# Nanobody replacements at the surface of ClpS

The nanobody covers a patch of the ATP-dependent Clp protease adapter protein ClpS where an aspartate-bearing loop meets helices with hydrophobic, acidic and histidine side chains. All structures and effects on binding are computed, and none has been tested by experiment.

Target sequence: MNNDVEFAQDLDVKIDELIDQKITEPSKYKVIFFNDDATPMDWVIEVLVGIFKHSAESAEKVMVQIHTEGSGTVGIYTYEVAEQKAVEATTASRERGYPLQIKVEEE

Starting nanobody sequence: QLQLVESGGGLVQAGGSMRLSCAASGFNKYIEVGWHRQAPGKQRELVAKILLDVTNYDDSVKGRFTISRDNTKNTVYLQMNSLKVEDTAVYYCAAGLGLSPGVFGYWGQGTQVTVSS

Numbering is sequential along each chain and follows no antibody scheme. Each design is built on, and compared with, the best design so far.

## L51Y and G98I

With L51Y in CDR2 and G98I in CDR3, predicted affinity falls sharply. Binder L51 originally rests against target M41 and H67, while G98 skims the target's D36 to T39 loop. Both replacements add bulk and may crowd the interface, but the variant cannot be placed reliably, so its contacts are unknown. The starting design stays.

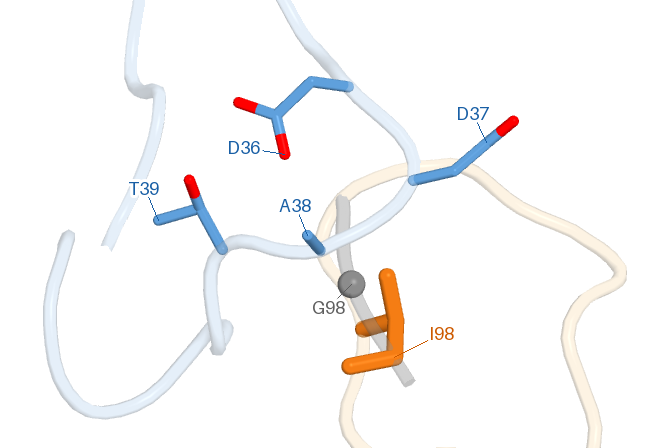
G98I beside target D36, D37, A38 and T39, with the old side chain gray, the new one orange and target residues blue. In every panel, a dashed line is a polar contact in that particular model; the text follows the consensus of the predictions, so the two can differ.

## S100G and F104W

S100G and F104W, both in CDR3, strengthen predicted binding and are carried forward. Glycine keeps the backbone hydrogen bond to target D36 but gives up serine's side-chain bonds to D36 and D37. Neither aromatic residue at binder position 104 makes steady target contact, so the contacts leave the gain unexplained.

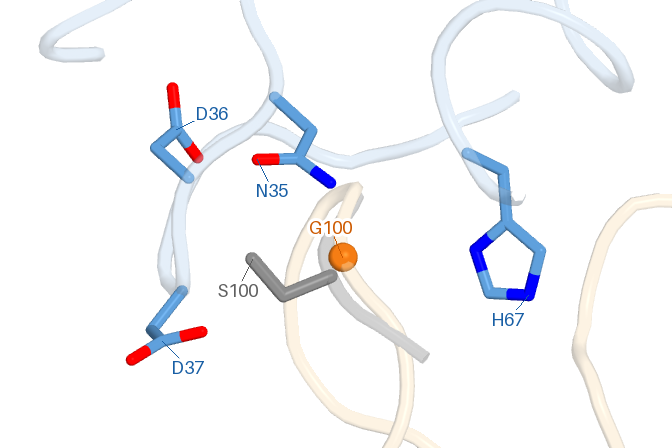
S100G with target N35, D36, D37 and H67.

## Y30L and E32T

Predicted binding is much weaker with Y30L and E32T in CDR1, and both are dropped. Binder Y30 lies against target M41, D42, I45 and E60 and hydrogen-bonds to E60, while binder E32 bonds to target H67. The shorter replacements may not reach these partners, though the variant's placement is too uncertain to tell.

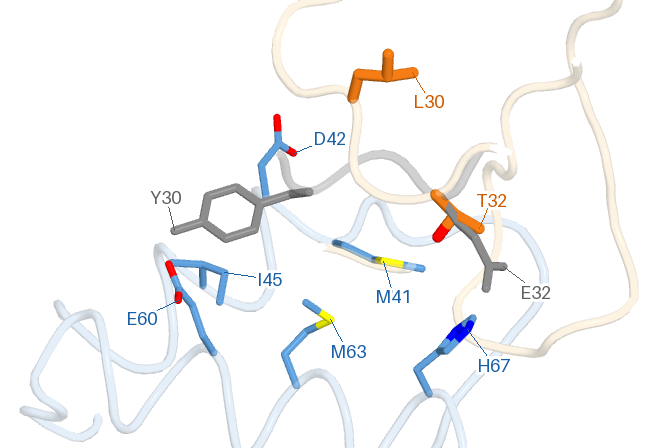
Y30L and E32T laid onto the earlier design's pose, near target M41, D42, I45, E60 and H67.

## E32D and P101G

Pairing E32D with P101G in CDR3 lowers predicted affinity greatly, so neither is kept. Aspartate still hydrogen-bonds to target H67, but glycine loses proline's packing against that ring, and binder L99 loses contact with target M41. A more flexible CDR3 could contribute, as could the shorter acid.

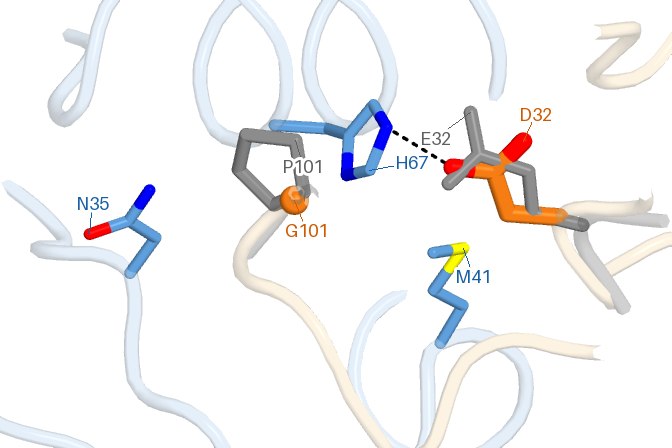
E32D and P101G with target N35, M41 and H67.

## Y30R and L97N

Y30R and the CDR3 replacement L97N bring a large fall in predicted affinity and are set aside. Arginine forms salt bridges with target D42 and E60 but lacks tyrosine's contact with target M41. Binder position 97 only grazes the target before and after. The result suggests that charge pairing may not substitute for an aromatic ring here.

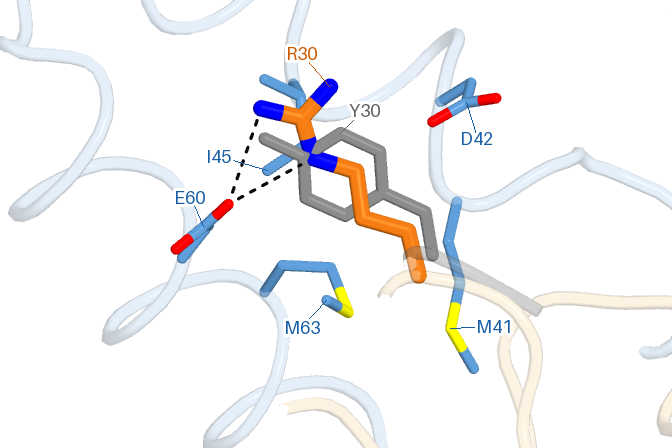
Y30R among target M41, D42, I45, E60 and M63.

## N28K and L52R

With N28K in CDR1 and L52R in CDR2, predicted binding is far weaker. Lysine settles against target D42, which asparagine only brushes, and arginine turns leucine's packing against target E60 into a salt bridge. These charges look complementary, but may not repay the cost of shedding water. Neither is retained.

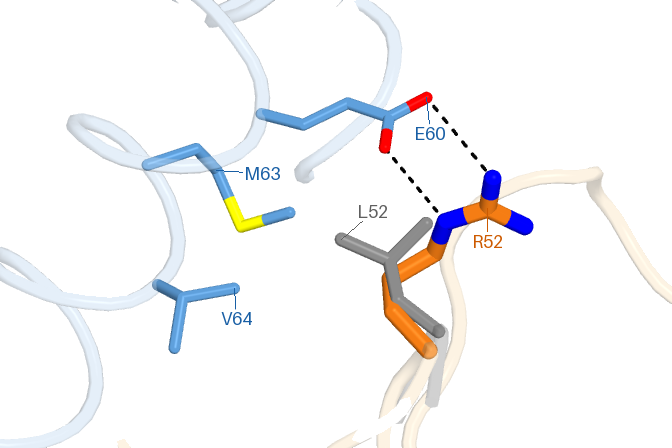
L52R beside target E60, M63 and V64.

## L99M and V103A

The CDR3 replacements L99M and V103A reduce predicted affinity and are dropped. Methionine keeps leucine's backbone hydrogen bonds and its contacts with target N35, M41, V44 and I66, adding T39. Alanine, like valine, touches target D37. The contacts show no clear cause, though methionine's flexibility or alanine's smaller surface could matter.

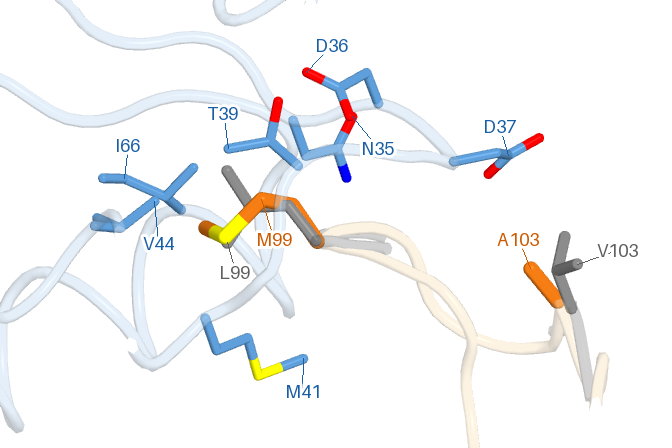
L99M and V103A with target N35, D37, T39, M41, V44 and I66.

## N28S and V33I

Predicted affinity rises with N28S and V33I in CDR1, and this becomes the best design so far. Serine turns a glancing contact with target D42 into a hydrogen bond, and binder L51 gains contact with target V64. Binder position 33 has no steady target contact either way, so any contribution from isoleucine is probably indirect.

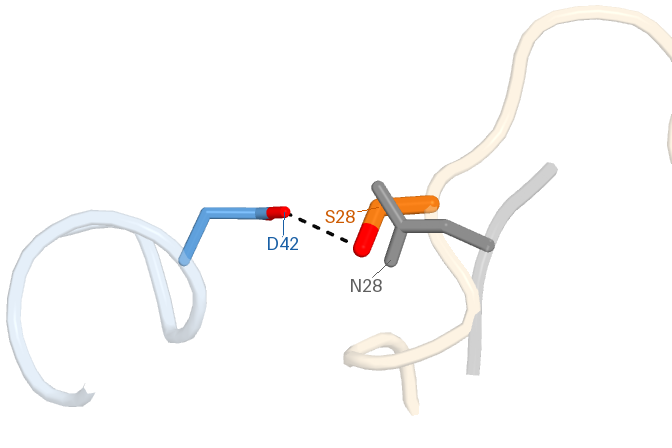
N28S beside target D42.

## S28D and L52I

S28D with L52I weakens predicted binding, and the pair is not kept. Aspartate replaces the hydrogen bond to target D42 with a nearby like charge, and binder K29 loses its salt bridge to target E60. Isoleucine meets E60 as leucine does, making repulsion a plausible explanation.

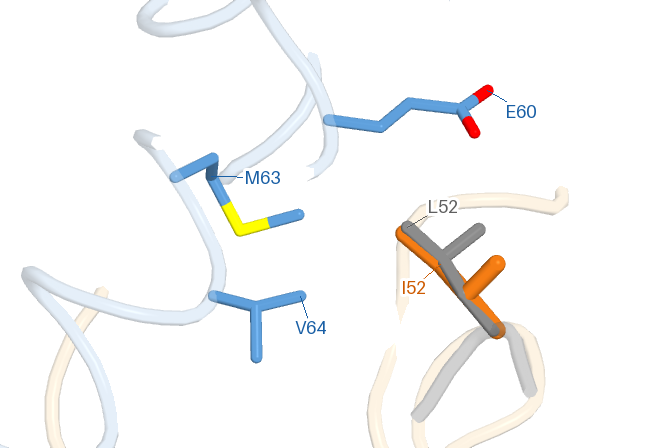
L52I beside target E60, M63 and V64.

## L99N and P101Y

Predicted affinity drops steeply with L99N and P101Y, and both are discarded. Asparagine adds hydrogen bonds to the target loop but loses leucine's contacts with target V44 and I66. Tyrosine only grazes target H67, where proline sits closely. The added polar bonds apparently cannot offset the lost hydrophobic packing.

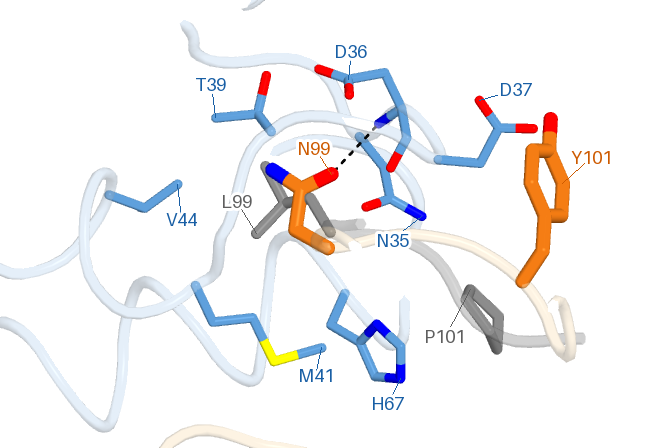
L99N and P101Y with target N35, D36, T39, M41, V44 and H67.

## G96N and G98N

G96N and G98N in CDR3 give stronger predicted binding, and both are carried forward. Where glycine only skims the loop, binder N98 lies against target D37 and A38 and hydrogen-bonds to the D37 backbone. Binder N96 comes just within reach of target M41 and H67.

Neighboring contacts shift too. Binder L97 gains a backbone bond to target M41, and binder V54 meets target V64. Binder L99 gains packing against target T39 but loses M41 and its backbone bond to D36, while binder P101 leaves target H67. The gain may reflect this wider resettling.

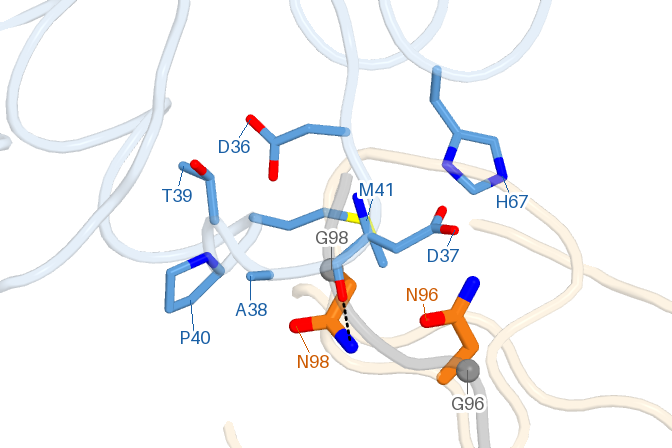
G98N and G96N with target D36 through M41 and H67.

## Y30F and E32D

Y30F and E32D lower predicted affinity and are left out. Phenylalanine lacks the hydroxyl that bonds to target E60 and also loses contact with target M41. Aspartate keeps the hydrogen bond to target H67 without glutamate's packing. Even these conservative replacements seem to remove useful reach.

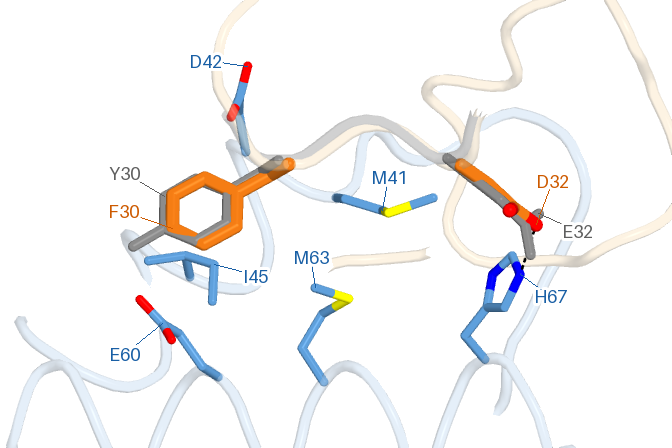
Y30F and E32D with target M41, D42, I45, E60 and H67.

## G100N and V103D

Predicted binding is weaker with G100N and V103D, so neither stays. Asparagine retains the backbone bond to target D36 and adds contact with D37. Aspartate loses valine's packing against target D37, perhaps because the acids repel. Binder L99 and P101 regain contacts, but binder S28 loses its bond to target D42.

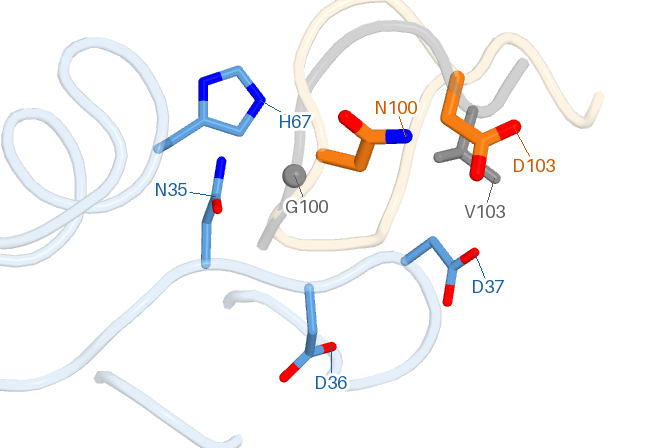
G100N and V103D with target N35, D36, D37 and H67.

## I31E and L52Y

Combining I31E in CDR1 with L52Y makes predicted binding much weaker, and both are dropped. Tyrosine extends leucine's contact with target E60 to M63 and V64, but binder L51 loses target M63 and binder S28 its bond to target D42. Binder position 31 hardly meets the target in either form. Tyrosine may displace its neighbor, or glutamate may unsettle CDR1.

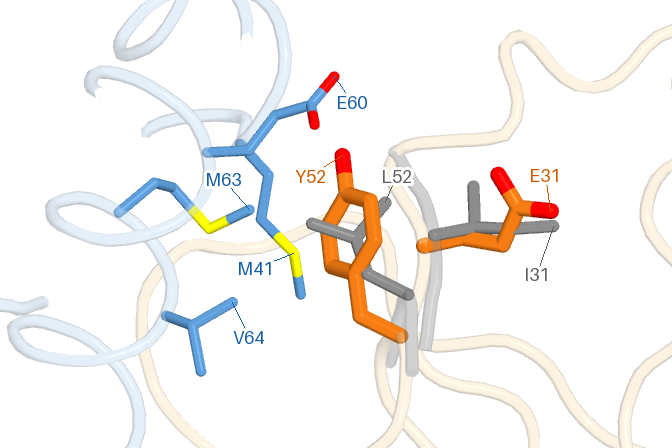
L52Y and I31E with target M41, E60, M63 and V64.

## S28T and N98T

S28T and N98T leave predicted affinity about the same, and the best design so far stands. The threonines lose the hydrogen bonds to target D42 and the D37 backbone, although binder T98 still touches D37 and binder P101 regains target H67. Neither lost bond appears indispensable.

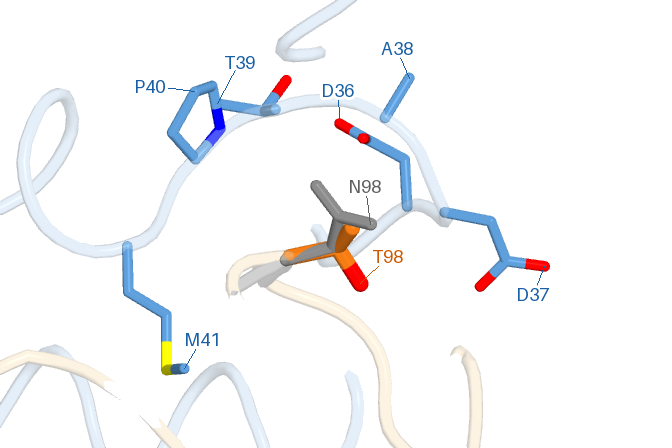
N98T beside target D36 through M41.

## E32Y and L99T

With E32Y and L99T, predicted affinity falls, and neither is adopted. Tyrosine rests against target H67 without glutamate's hydrogen bond. Threonine bonds to the target D36 backbone and touches M41, but loses leucine's contact with I66 and backbone bond to H67. Poorer engagement of this helix end may explain the decline.

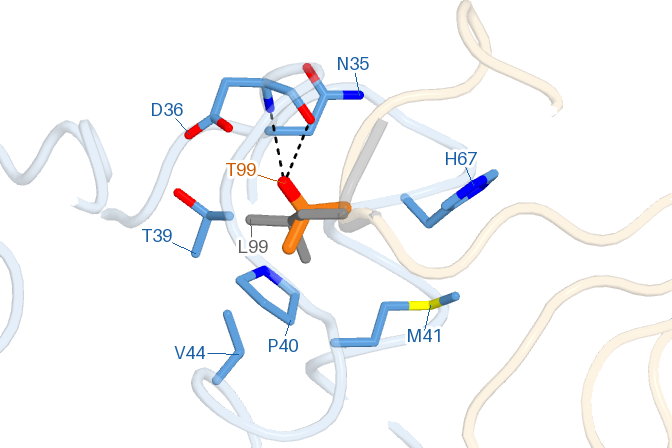
L99T among target N35, D36, T39, M41, V44 and H67.

## S28N and L97P

Predicted binding is essentially unchanged by S28N and L97P, which are not carried forward. Asparagine hydrogen-bonds to target D42 as serine does, and proline preserves the backbone bond to target M41. Retaining both interactions fits the even result.

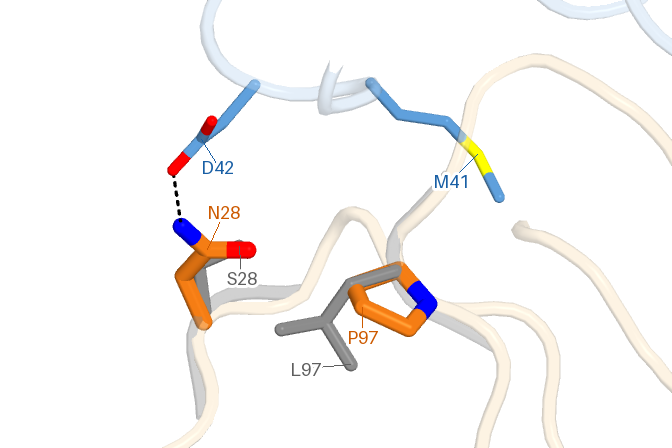
L97P and S28N with target M41 and D42.

## E32S and N96L

E32S together with N96L weakens predicted binding, and the pair is set aside. Serine loses glutamate's hold on target H67, probably because it is too short, while leucine remains as peripheral as asparagine. Binder S28 and V103 also lose their respective contacts with target D42 and D37.

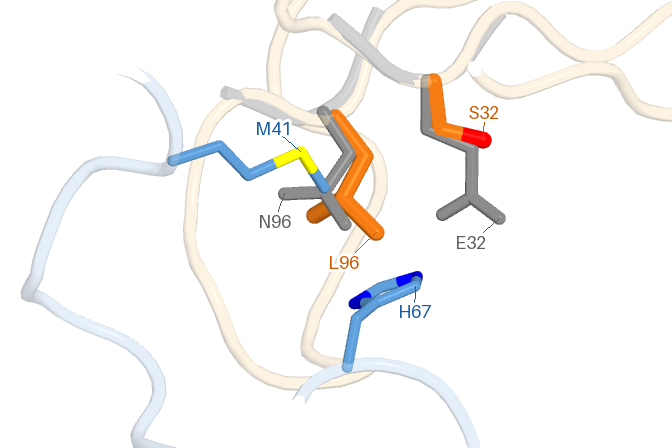
E32S and N96L with target M41 and H67.

## E32N and L51Q

Predicted affinity falls a long way with E32N and L51Q, and neither is kept. Asparagine loses target H67. Glutamine hydrogen-bonds to that histidine but gives up leucine's contacts with target M41, M63 and V64. Binder L52, V54 and V103 lose packing too, suggesting that the new polar bond is a poor exchange for the hydrophobic patch.

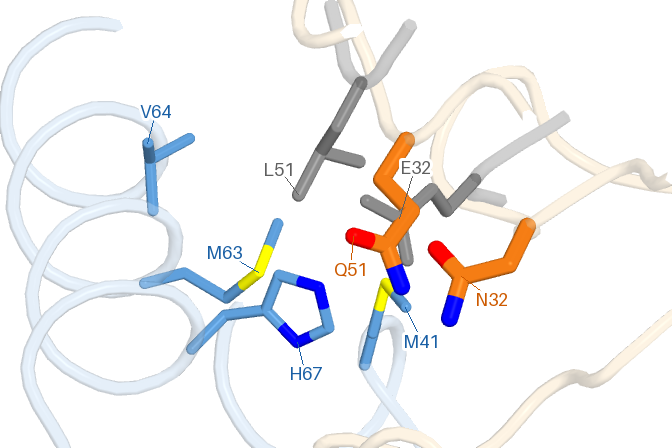
L51Q and E32N with target M41, M63, V64 and H67.

## The overall best design

The best design carries N28S, V33I, G96N, G98N, S100G and F104W. Its predicted binding is far stronger than that of the start, and its interface is modeled with confidence.

Final sequence: QLQLVESGGGLVQAGGSMRLSCAASGFSKYIEIGWHRQAPGKQRELVAKILLDVTNYDDSVKGRFTISRDNTKNTVYLQMNSLKVEDTAVYYCAANLNLGPGVWGYWGQGTQVTVSS

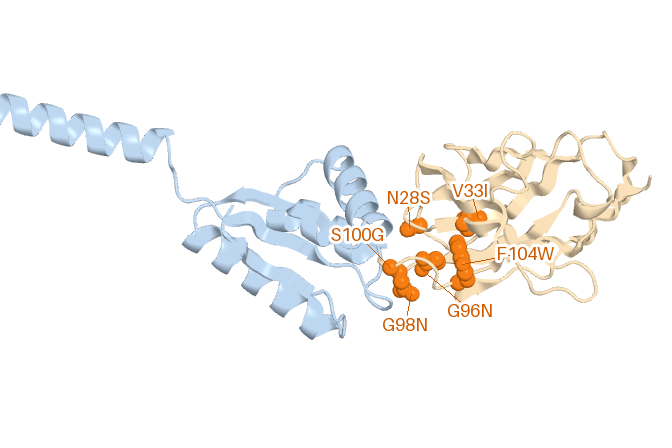
The whole final complex, with the target pale blue, the binder pale orange and side chains that differ from the start as orange spheres.

## What ClpS wants from a binder

Because replacements come in pairs, preferences at single positions are inferences. Against the target helices, the predictions favor binder Y30, whose ring and hydroxyl engage target M41, D42, I45 and E60, and binder E32, which reaches target H67. Aliphatic binder residues L51, L52 and V54 cover the helix face from target E60 to H67, and binder K29 pairs with E60.

Along the target loop, the predictions favor binder L99, reaching target V44 and I66, within a CDR3 stretch from 97 to 100 that hydrogen-bonds to the target backbone. Binder position 98 accommodates asparagine or threonine, position 28 small neutral polar residues, and G100, P101 and V103 belong to the best combination.

The predictions argue against polar residues at binder positions 51 and 99, shortening E32, removing Y30's ring and placing acids beside target D37 or D42. Designs that add positive charge opposite the target's acids also fare poorly, even when new salt bridges form.